The target is a PIN domain nuclease from an Acidobacteriota bacterium.

Target sequence: MKYLLDTGVLIHNLIAQSKLSRRALELLADDSSELYLSAASSWEITIKAGTGKLALPERPSEFVIRAIRLMSLQPLDITHSHVAALERLPNHHRDPFDRMLIAQARAEGLVLLTADHNFERYPVKTFWCGT

Starting minibinder sequence: DEERIIFAALDVIEERMPDAKLFGVRVEEEPEGYVVRVRLRLASGRRVEVVFRIRSPEELKRELRALLDRVAREERRR

The two are predicted to dock like this:
Amino acid sequence: MKYLLDTGVLIHNLIAQSKLSRRALELLADDSSELYLSAASSWEITIKAGTGKLALPERPSEFVIRAIRLMSLQPLDITHSHVAALERLPNHHRDPFDRMLIAQARAEGLVLLTADHNFERYPVKTFWCGT
Amino acid sequence: DEERIIFAALDVIEERMPDAKLFGVRVEEEPEGYVVRVRLRLASGRRVEVVFRIRSPEELKRELRALLDRVAREERRR
């Protein structure tokens, strides 16, 4: 099965696994799981580290590269088609990174791994990772 | 302190097991220190779990290096 990580799930899986459900941890460890990381999440991490909202002991770019290597993630670029798809999304919440993840998950046929109930309001397949 | 332990573990895993896939690092605080669990899939495909105790975050790298070196020696014998 092909999965797109939301930013929170990526961070929790690396440094706070106690915040993820047992089912989420099993899915993330399953060899049949194809795990994707969006450039939107990489951008969000960079912004949060730069504003102090996320404390990292290393540069955000190094953290992202490490995560991709350690978790064997498939990087997912943002395309013009993904950006255009944002126009068809309802305006349920305003987080531009979350909206991009939704657009990409729909366009690429990915199941979104999330612990944020806001994603339930969108026509996107989700897997709940919260406890 | 949990984050210090986790990032130190990531450093050692990349150092000693660059071809392994990491399933997670978990840290549980205890009265006298921490219990650390590291779950990996080795290049051979074998899954391993390394569980150990440290008294302080500063002990992490030494202890994990020793454990991963033992895992690597065992893997060569297979």

All structures and effects described here come from computation rather than experiment.

What happens when the binder takes Leu10Phe and Lys21Arg together?

Prediction: The modelled interface improves. In the first helix, Phe10 keeps leucine's contacts with target Arg66 and Leu70 and also reaches Leu14. In the first strand, Arg21 stays against target Ser72 and trades contact with Met71 for a hydrogen bond to the Leu28 backbone. Either substitution could be responsible. This design becomes the parent sequence, which is replaced only when a design improves on it.

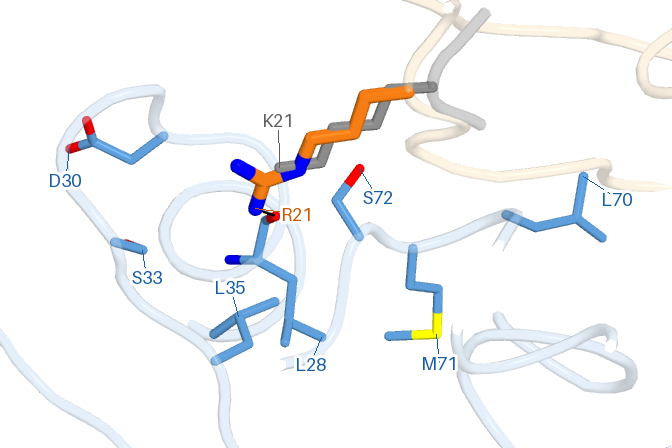
Lys21Arg near target Leu28, Met71 and Ser72, with the old side chain gray, the new one orange and target residues blue. These views use one predicted model apiece and draw its polar contacts as dashes; the text goes by what most predictions agree on, which may be fewer bonds.

How does the binder fare with Phe7Thr and Leu22Phe?

Prediction: The modelled interface deteriorates sharply, and the binder cannot be placed reliably. In the parent sequence, Phe7 lies against target Ile15, Pro57, Glu58 and Phe63, while Leu22 touches target Leu70 and forms a backbone hydrogen bond with it. Lost nonpolar surface at 7 or extra bulk at 22 could be the cause.

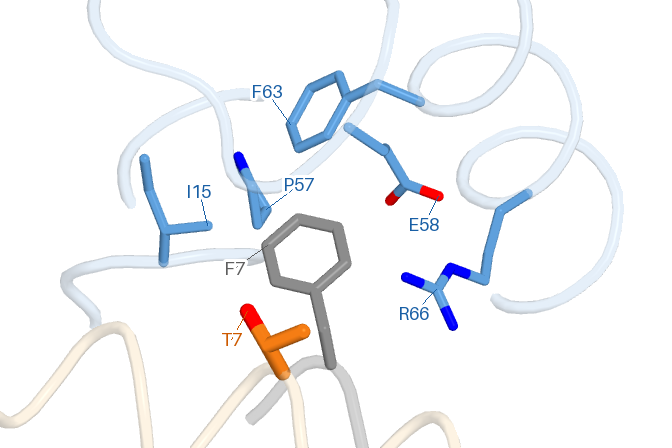
Phe7Thr with target Ile15, Pro57, Glu58 and Phe63.

What does Glu14Gln do in the binder's first helix?

Prediction: It causes a large deterioration of the modelled interface. Glutamine still touches target Leu70, but glutamate's salt bridge to target Arg66 becomes a neutral hydrogen bond. The two side chains are similar in size, so the charge probably matters.

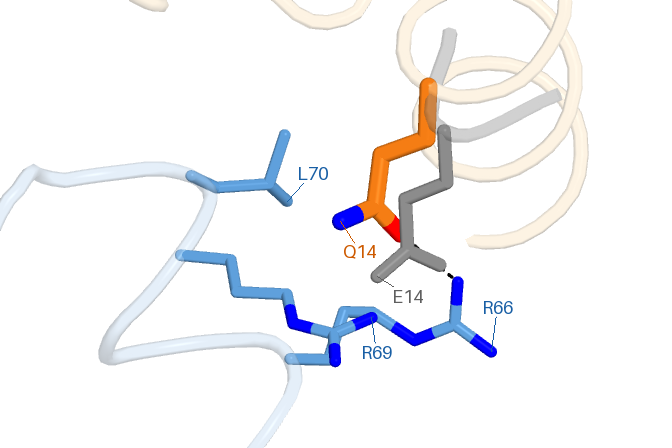
Glu14Gln with target Arg66 and Leu70.

What follows from Phe10Met in the same helix?

Prediction: The modelled interface deteriorates greatly. Methionine retains target Arg66 and Leu70 but no longer reaches Leu14. A broad, rigid ring seems to fill this site better than a flexible chain.

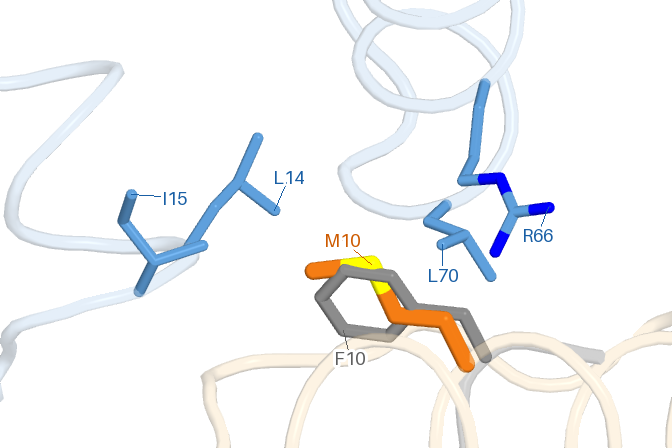
Phe10Met with target Leu14, Arg66 and Leu70.

What is the effect of Leu67Ala in the binder's second helix?

Prediction: The modelled interface improves, and this design becomes the parent sequence. Neither residue makes lasting contact with the target, so contacts do not explain the gain.

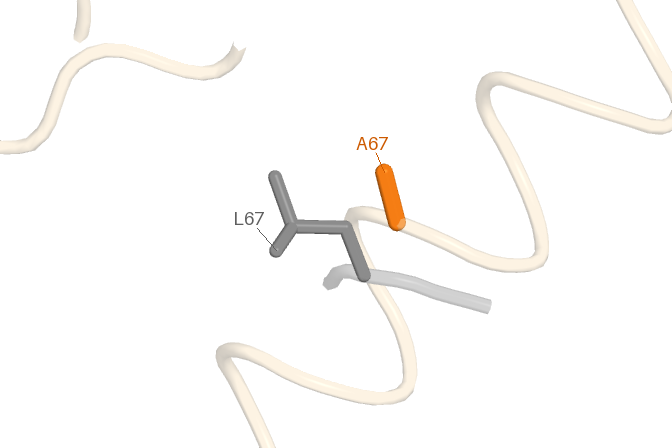
Leu67Ala, with no target residue near enough to draw.

How does Arg21Leu affect the binder?

Prediction: The modelled interface deteriorates severely, leaving no dependable placement. Arginine touches target Ser72 and donates a hydrogen bond to the Leu28 backbone, which leucine's shorter, nonpolar side chain cannot do.

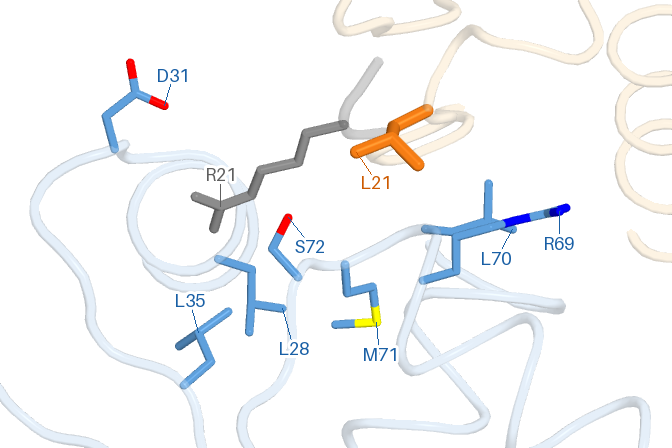
Arg21Leu with target Leu28, Met71 and Ser72.

What about Gly24Asp in the binder's first strand?

Prediction: Deterioration of the modelled interface is large, and the binder's position becomes uncertain. Glycine only grazes target Gln17. Aspartate adds bulk and charge where there may be little room.

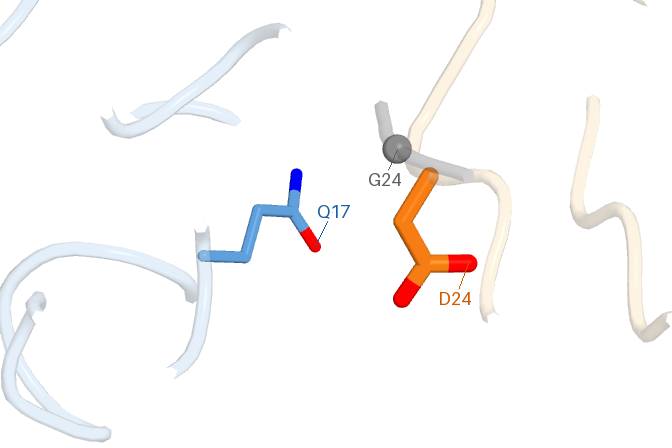
Gly24Asp with target Gln17.

Where does Leu22Ile, in the same strand, lead?

Prediction: The modelled interface deteriorates markedly. Isoleucine keeps both the backbone hydrogen bond and the packing with target Leu70, but binder Phe10 loses a contact it has with target Ile15 in the parent sequence. Branching nearer the backbone may alter how the binder sits, though the contacts explain little of so large a loss.

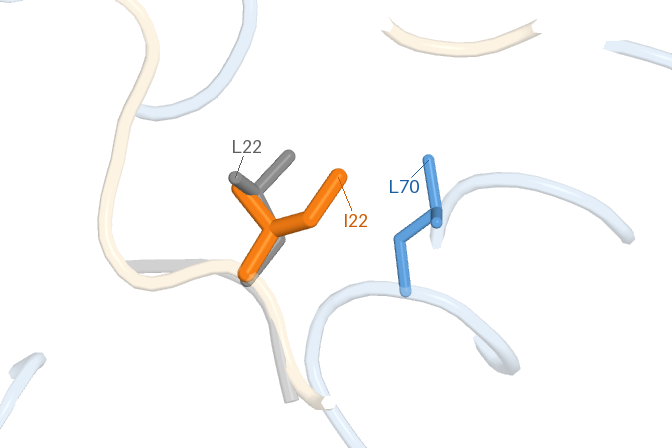
Leu22Ile with target Leu70.

What comes of Arg26Tyr further along that strand?

Prediction: A steep deterioration of the modelled interface results. Tyrosine rests against target Gln17, as arginine does, and adds a hydrogen bond to it. These contacts do not account for the outcome, and an extra hydrogen bond is evidently no guarantee of a gain.

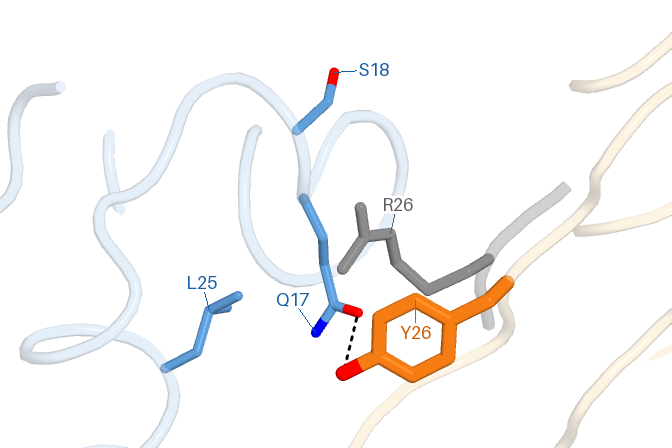
Arg26Tyr with target Gln17, Ser18 and Leu25.

What happens with Glu14Arg in the binder?

Prediction: The modelled interface deteriorates greatly, and the binder shifts. The salt bridge to target Arg66 disappears, and Arg14 only brushes target Arg69, Leu70 and Ser72. Binder Arg21 gains target Ala29, but Leu22 loses its backbone bond to target Leu70, Phe10 leaves target Ile15 and Arg26 leaves target Gln17. Together with the glutamine result, this suggests that position 14 needs a negative charge.

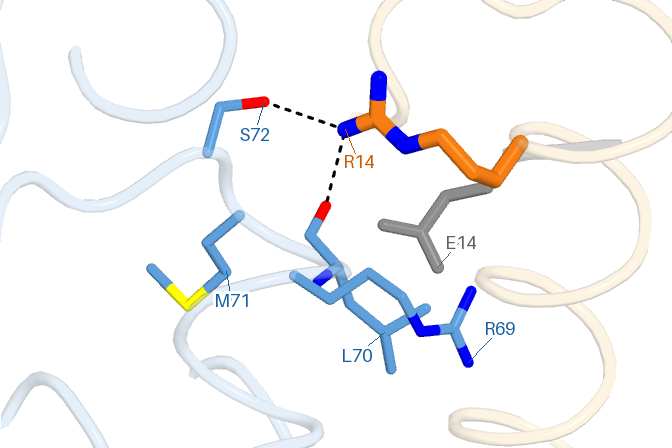
Glu14Arg with target Arg69, Leu70 and Ser72, the old binder overlaid on the new pose.

How does the binder respond to Arg21Phe?

Prediction: The modelled interface deteriorates heavily, with no trustworthy arrangement of the complex. Like leucine, phenylalanine cannot supply arginine's hydrogen bond to target Leu28. The site appears to prefer a long, positively charged side chain to a nonpolar one.

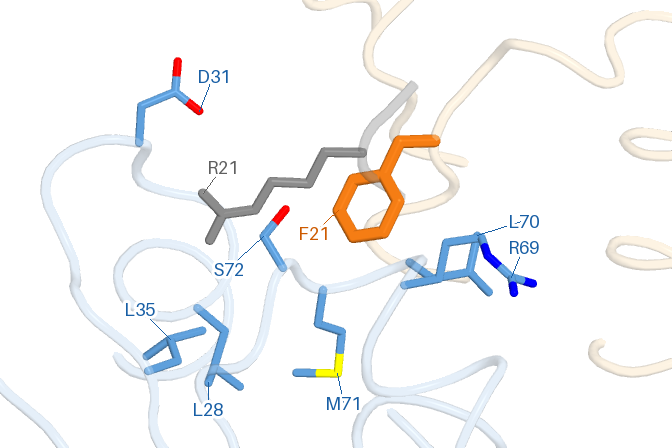
Arg21Phe with target Leu28, Met71 and Ser72.

What does Gly24Asn do to the binder?

Prediction: It makes the modelled interface deteriorate sharply. Asparagine presses more closely against target Gln17, but binder Phe23 loses its backbone hydrogen bond to that residue and binder Arg26 loses contact with it. Binder Phe10 also leaves target Ile15. Since asparagine is neutral, charge alone is unlikely to explain the aspartate result.

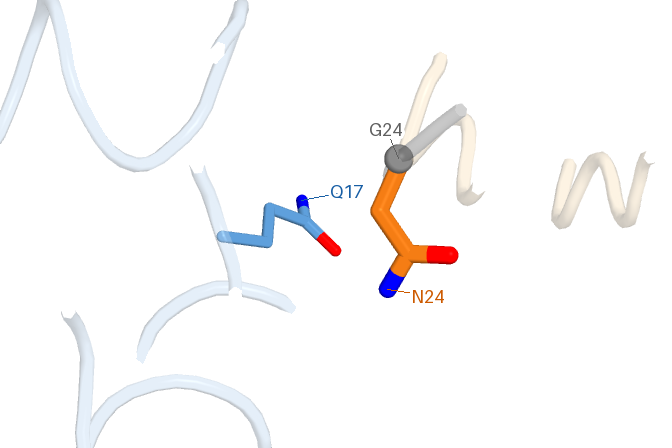
Gly24Asn with target Gln17.

And Gly24Ala at the same position?

Prediction: The modelled interface deteriorates, though less than with aspartate or asparagine. Alanine, like glycine, only skims target Gln17. All three replacements are consistent with tight space or a backbone shape that suits glycine.

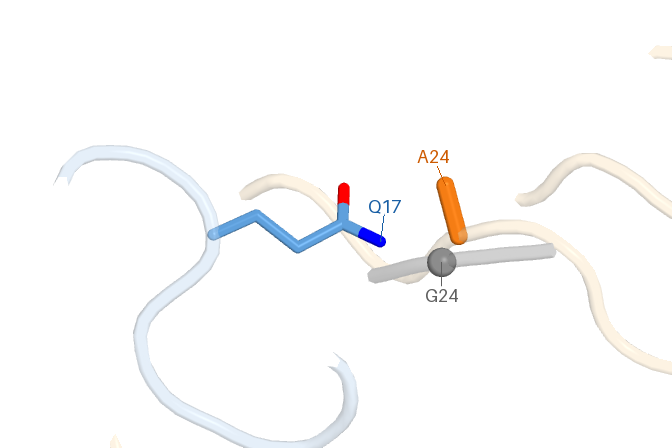
Gly24Ala with target Gln17.

What is the effect of Glu2Asp at the start of the binder's first helix?

Prediction: The modelled interface is essentially unchanged, and the parent sequence stays. The shorter aspartate gives up glutamate's faint contact with target Ile15, which apparently contributes little.

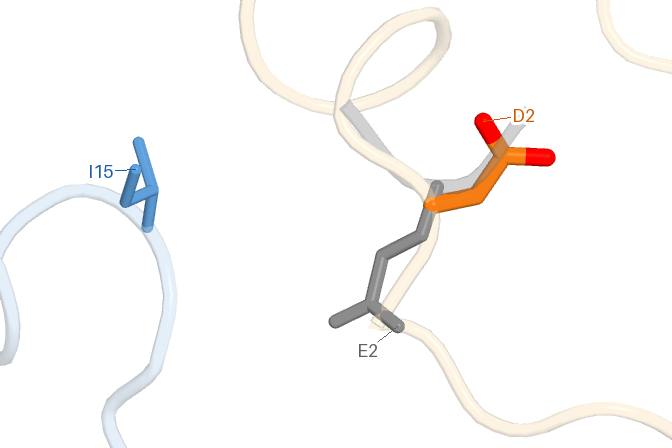
Glu2Asp with target Ile15.

How do Asp11Val and Arg39Lys act together in the binder?

Prediction: The modelled interface deteriorates greatly, and the binder moves. Val11 touches target Arg66 but cannot form aspartate's salt bridge, while Lys39 in the second strand loses arginine's light contact with target Ala29. Binder Glu3 and Ile6 gain contacts among target Leu14, Ile15 and Ala16, but binder Phe10 and Glu14 lose packing against target Arg66, and Phe10 also leaves Ile15. The missing salt bridge is a plausible cause, though neither substitution is tested alone.

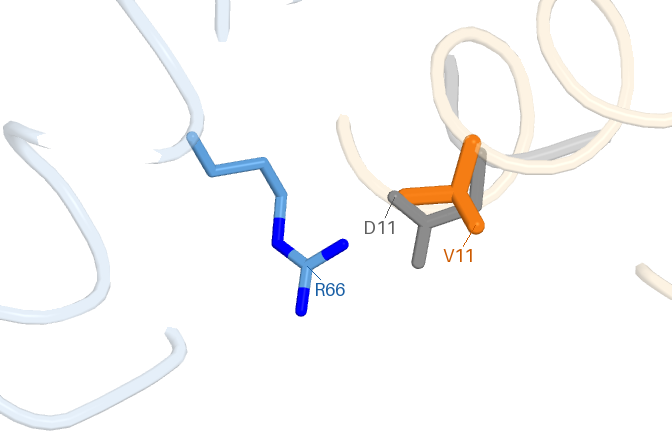
Asp11Val with target Arg66, the old binder overlaid on the new pose.

What follows from Phe23Leu in the binder's first strand?

Prediction: The modelled interface improves, making this design the parent sequence. Leucine preserves the backbone hydrogen bond to target Gln17 and the contact with Ala29. Binder Arg21 now touches target Met71 and binder Arg41 bonds to the target Ala29 backbone, although binder Arg47 loses its salt bridge to target Asp31. The smaller side chain may let its neighbors settle closer.

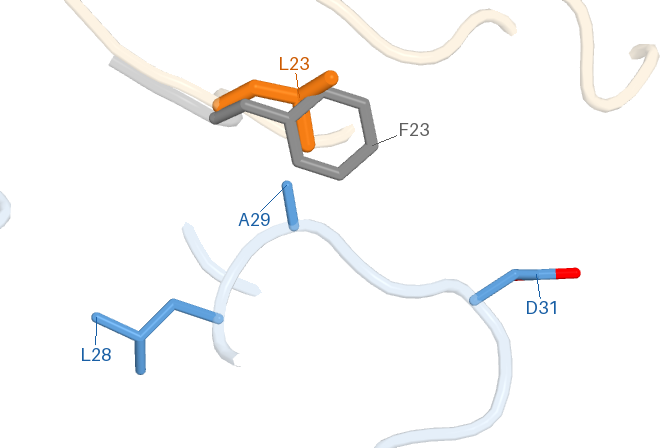
Phe23Leu with target Leu28, Ala29 and Asp31.

What about Arg41Glu in the binder's second strand?

Prediction: The modelled interface deteriorates severely, and no reliable placement emerges. Arginine bonds to the target Ala29 backbone and lies against Asp31. Glutamate cannot donate that bond and is probably repelled by target Asp30 and Asp31.

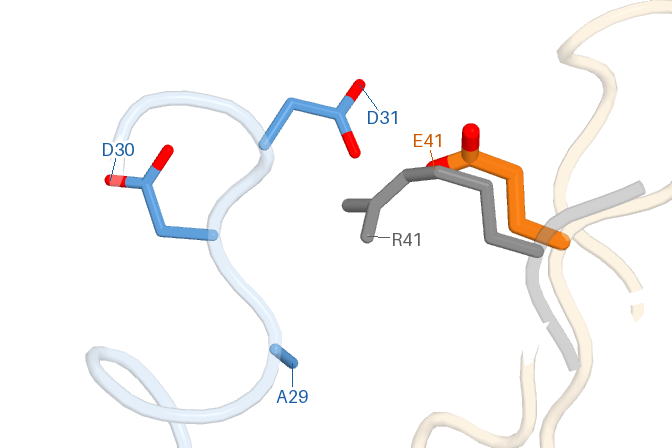
Arg41Glu with target Ala29, Asp30 and Asp31.

How does the binder fare with Phe7Val?

Prediction: The modelled interface holds about level, so the parent sequence is kept. Valine retains target Pro57, Glu58 and Phe63 but loses Ile15. Binder Glu2 gains target Ile15, and Glu3 gains target Leu54 and Ala55. These may offset the packing lost by binder Phe10, Glu14 and Arg26 against target Ile15, Arg66 and Gln17, respectively. Position 7 seems not to require a ring.

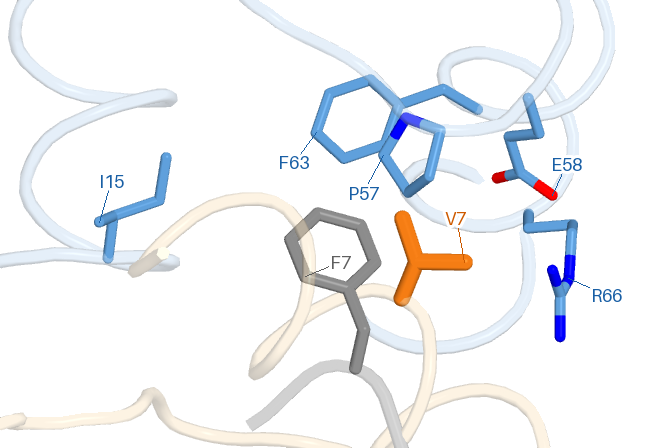
Phe7Val with target Ile15, Pro57, Glu58 and Phe63.

The best design carries Leu10Phe, Lys21Arg, Phe23Leu and Leu67Ala. Its interface is modelled with confidence and improves greatly on the starting one.

Final sequence: DEERIIFAAFDVIEERMPDARLLGVRVEEEPEGYVVRVRLRLASGRRVEVVFRIRSPEELKRELRAALDRVAREERRR

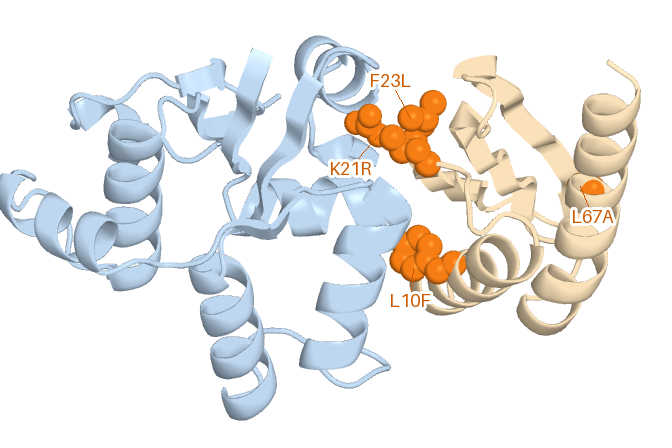
The final complex, with the target pale blue, the binder pale orange and the substituted side chains as orange spheres.

What does this target want from a binder?

In the first helix, the predictions favor nonpolar side chains over the patch around target Leu14, Ile15, Phe63 and Leu70: binder Ile6, phenylalanine or valine at 7, and phenylalanine at 10. Beside them, acidic Glu14 and probably Asp11 are favored as partners for target Arg66.

In the strands, they favor binder Leu22 and Leu23, whose backbones bond to target Leu70 and Gln17, along with glycine at 24 and arginine at 26. Binder Arg21 suits the backbone of target Leu28, while Arg41 and Arg47 bond to that of target Ala29. Away from the interface, binder Ala67 is favored for reasons that remain unclear.

The predictions argue against losing the negative charge at binder position 14, and against methionine at 10, nonpolar residues at 21, isoleucine at 22, added bulk at 24, tyrosine at 26 and a negative charge at 41.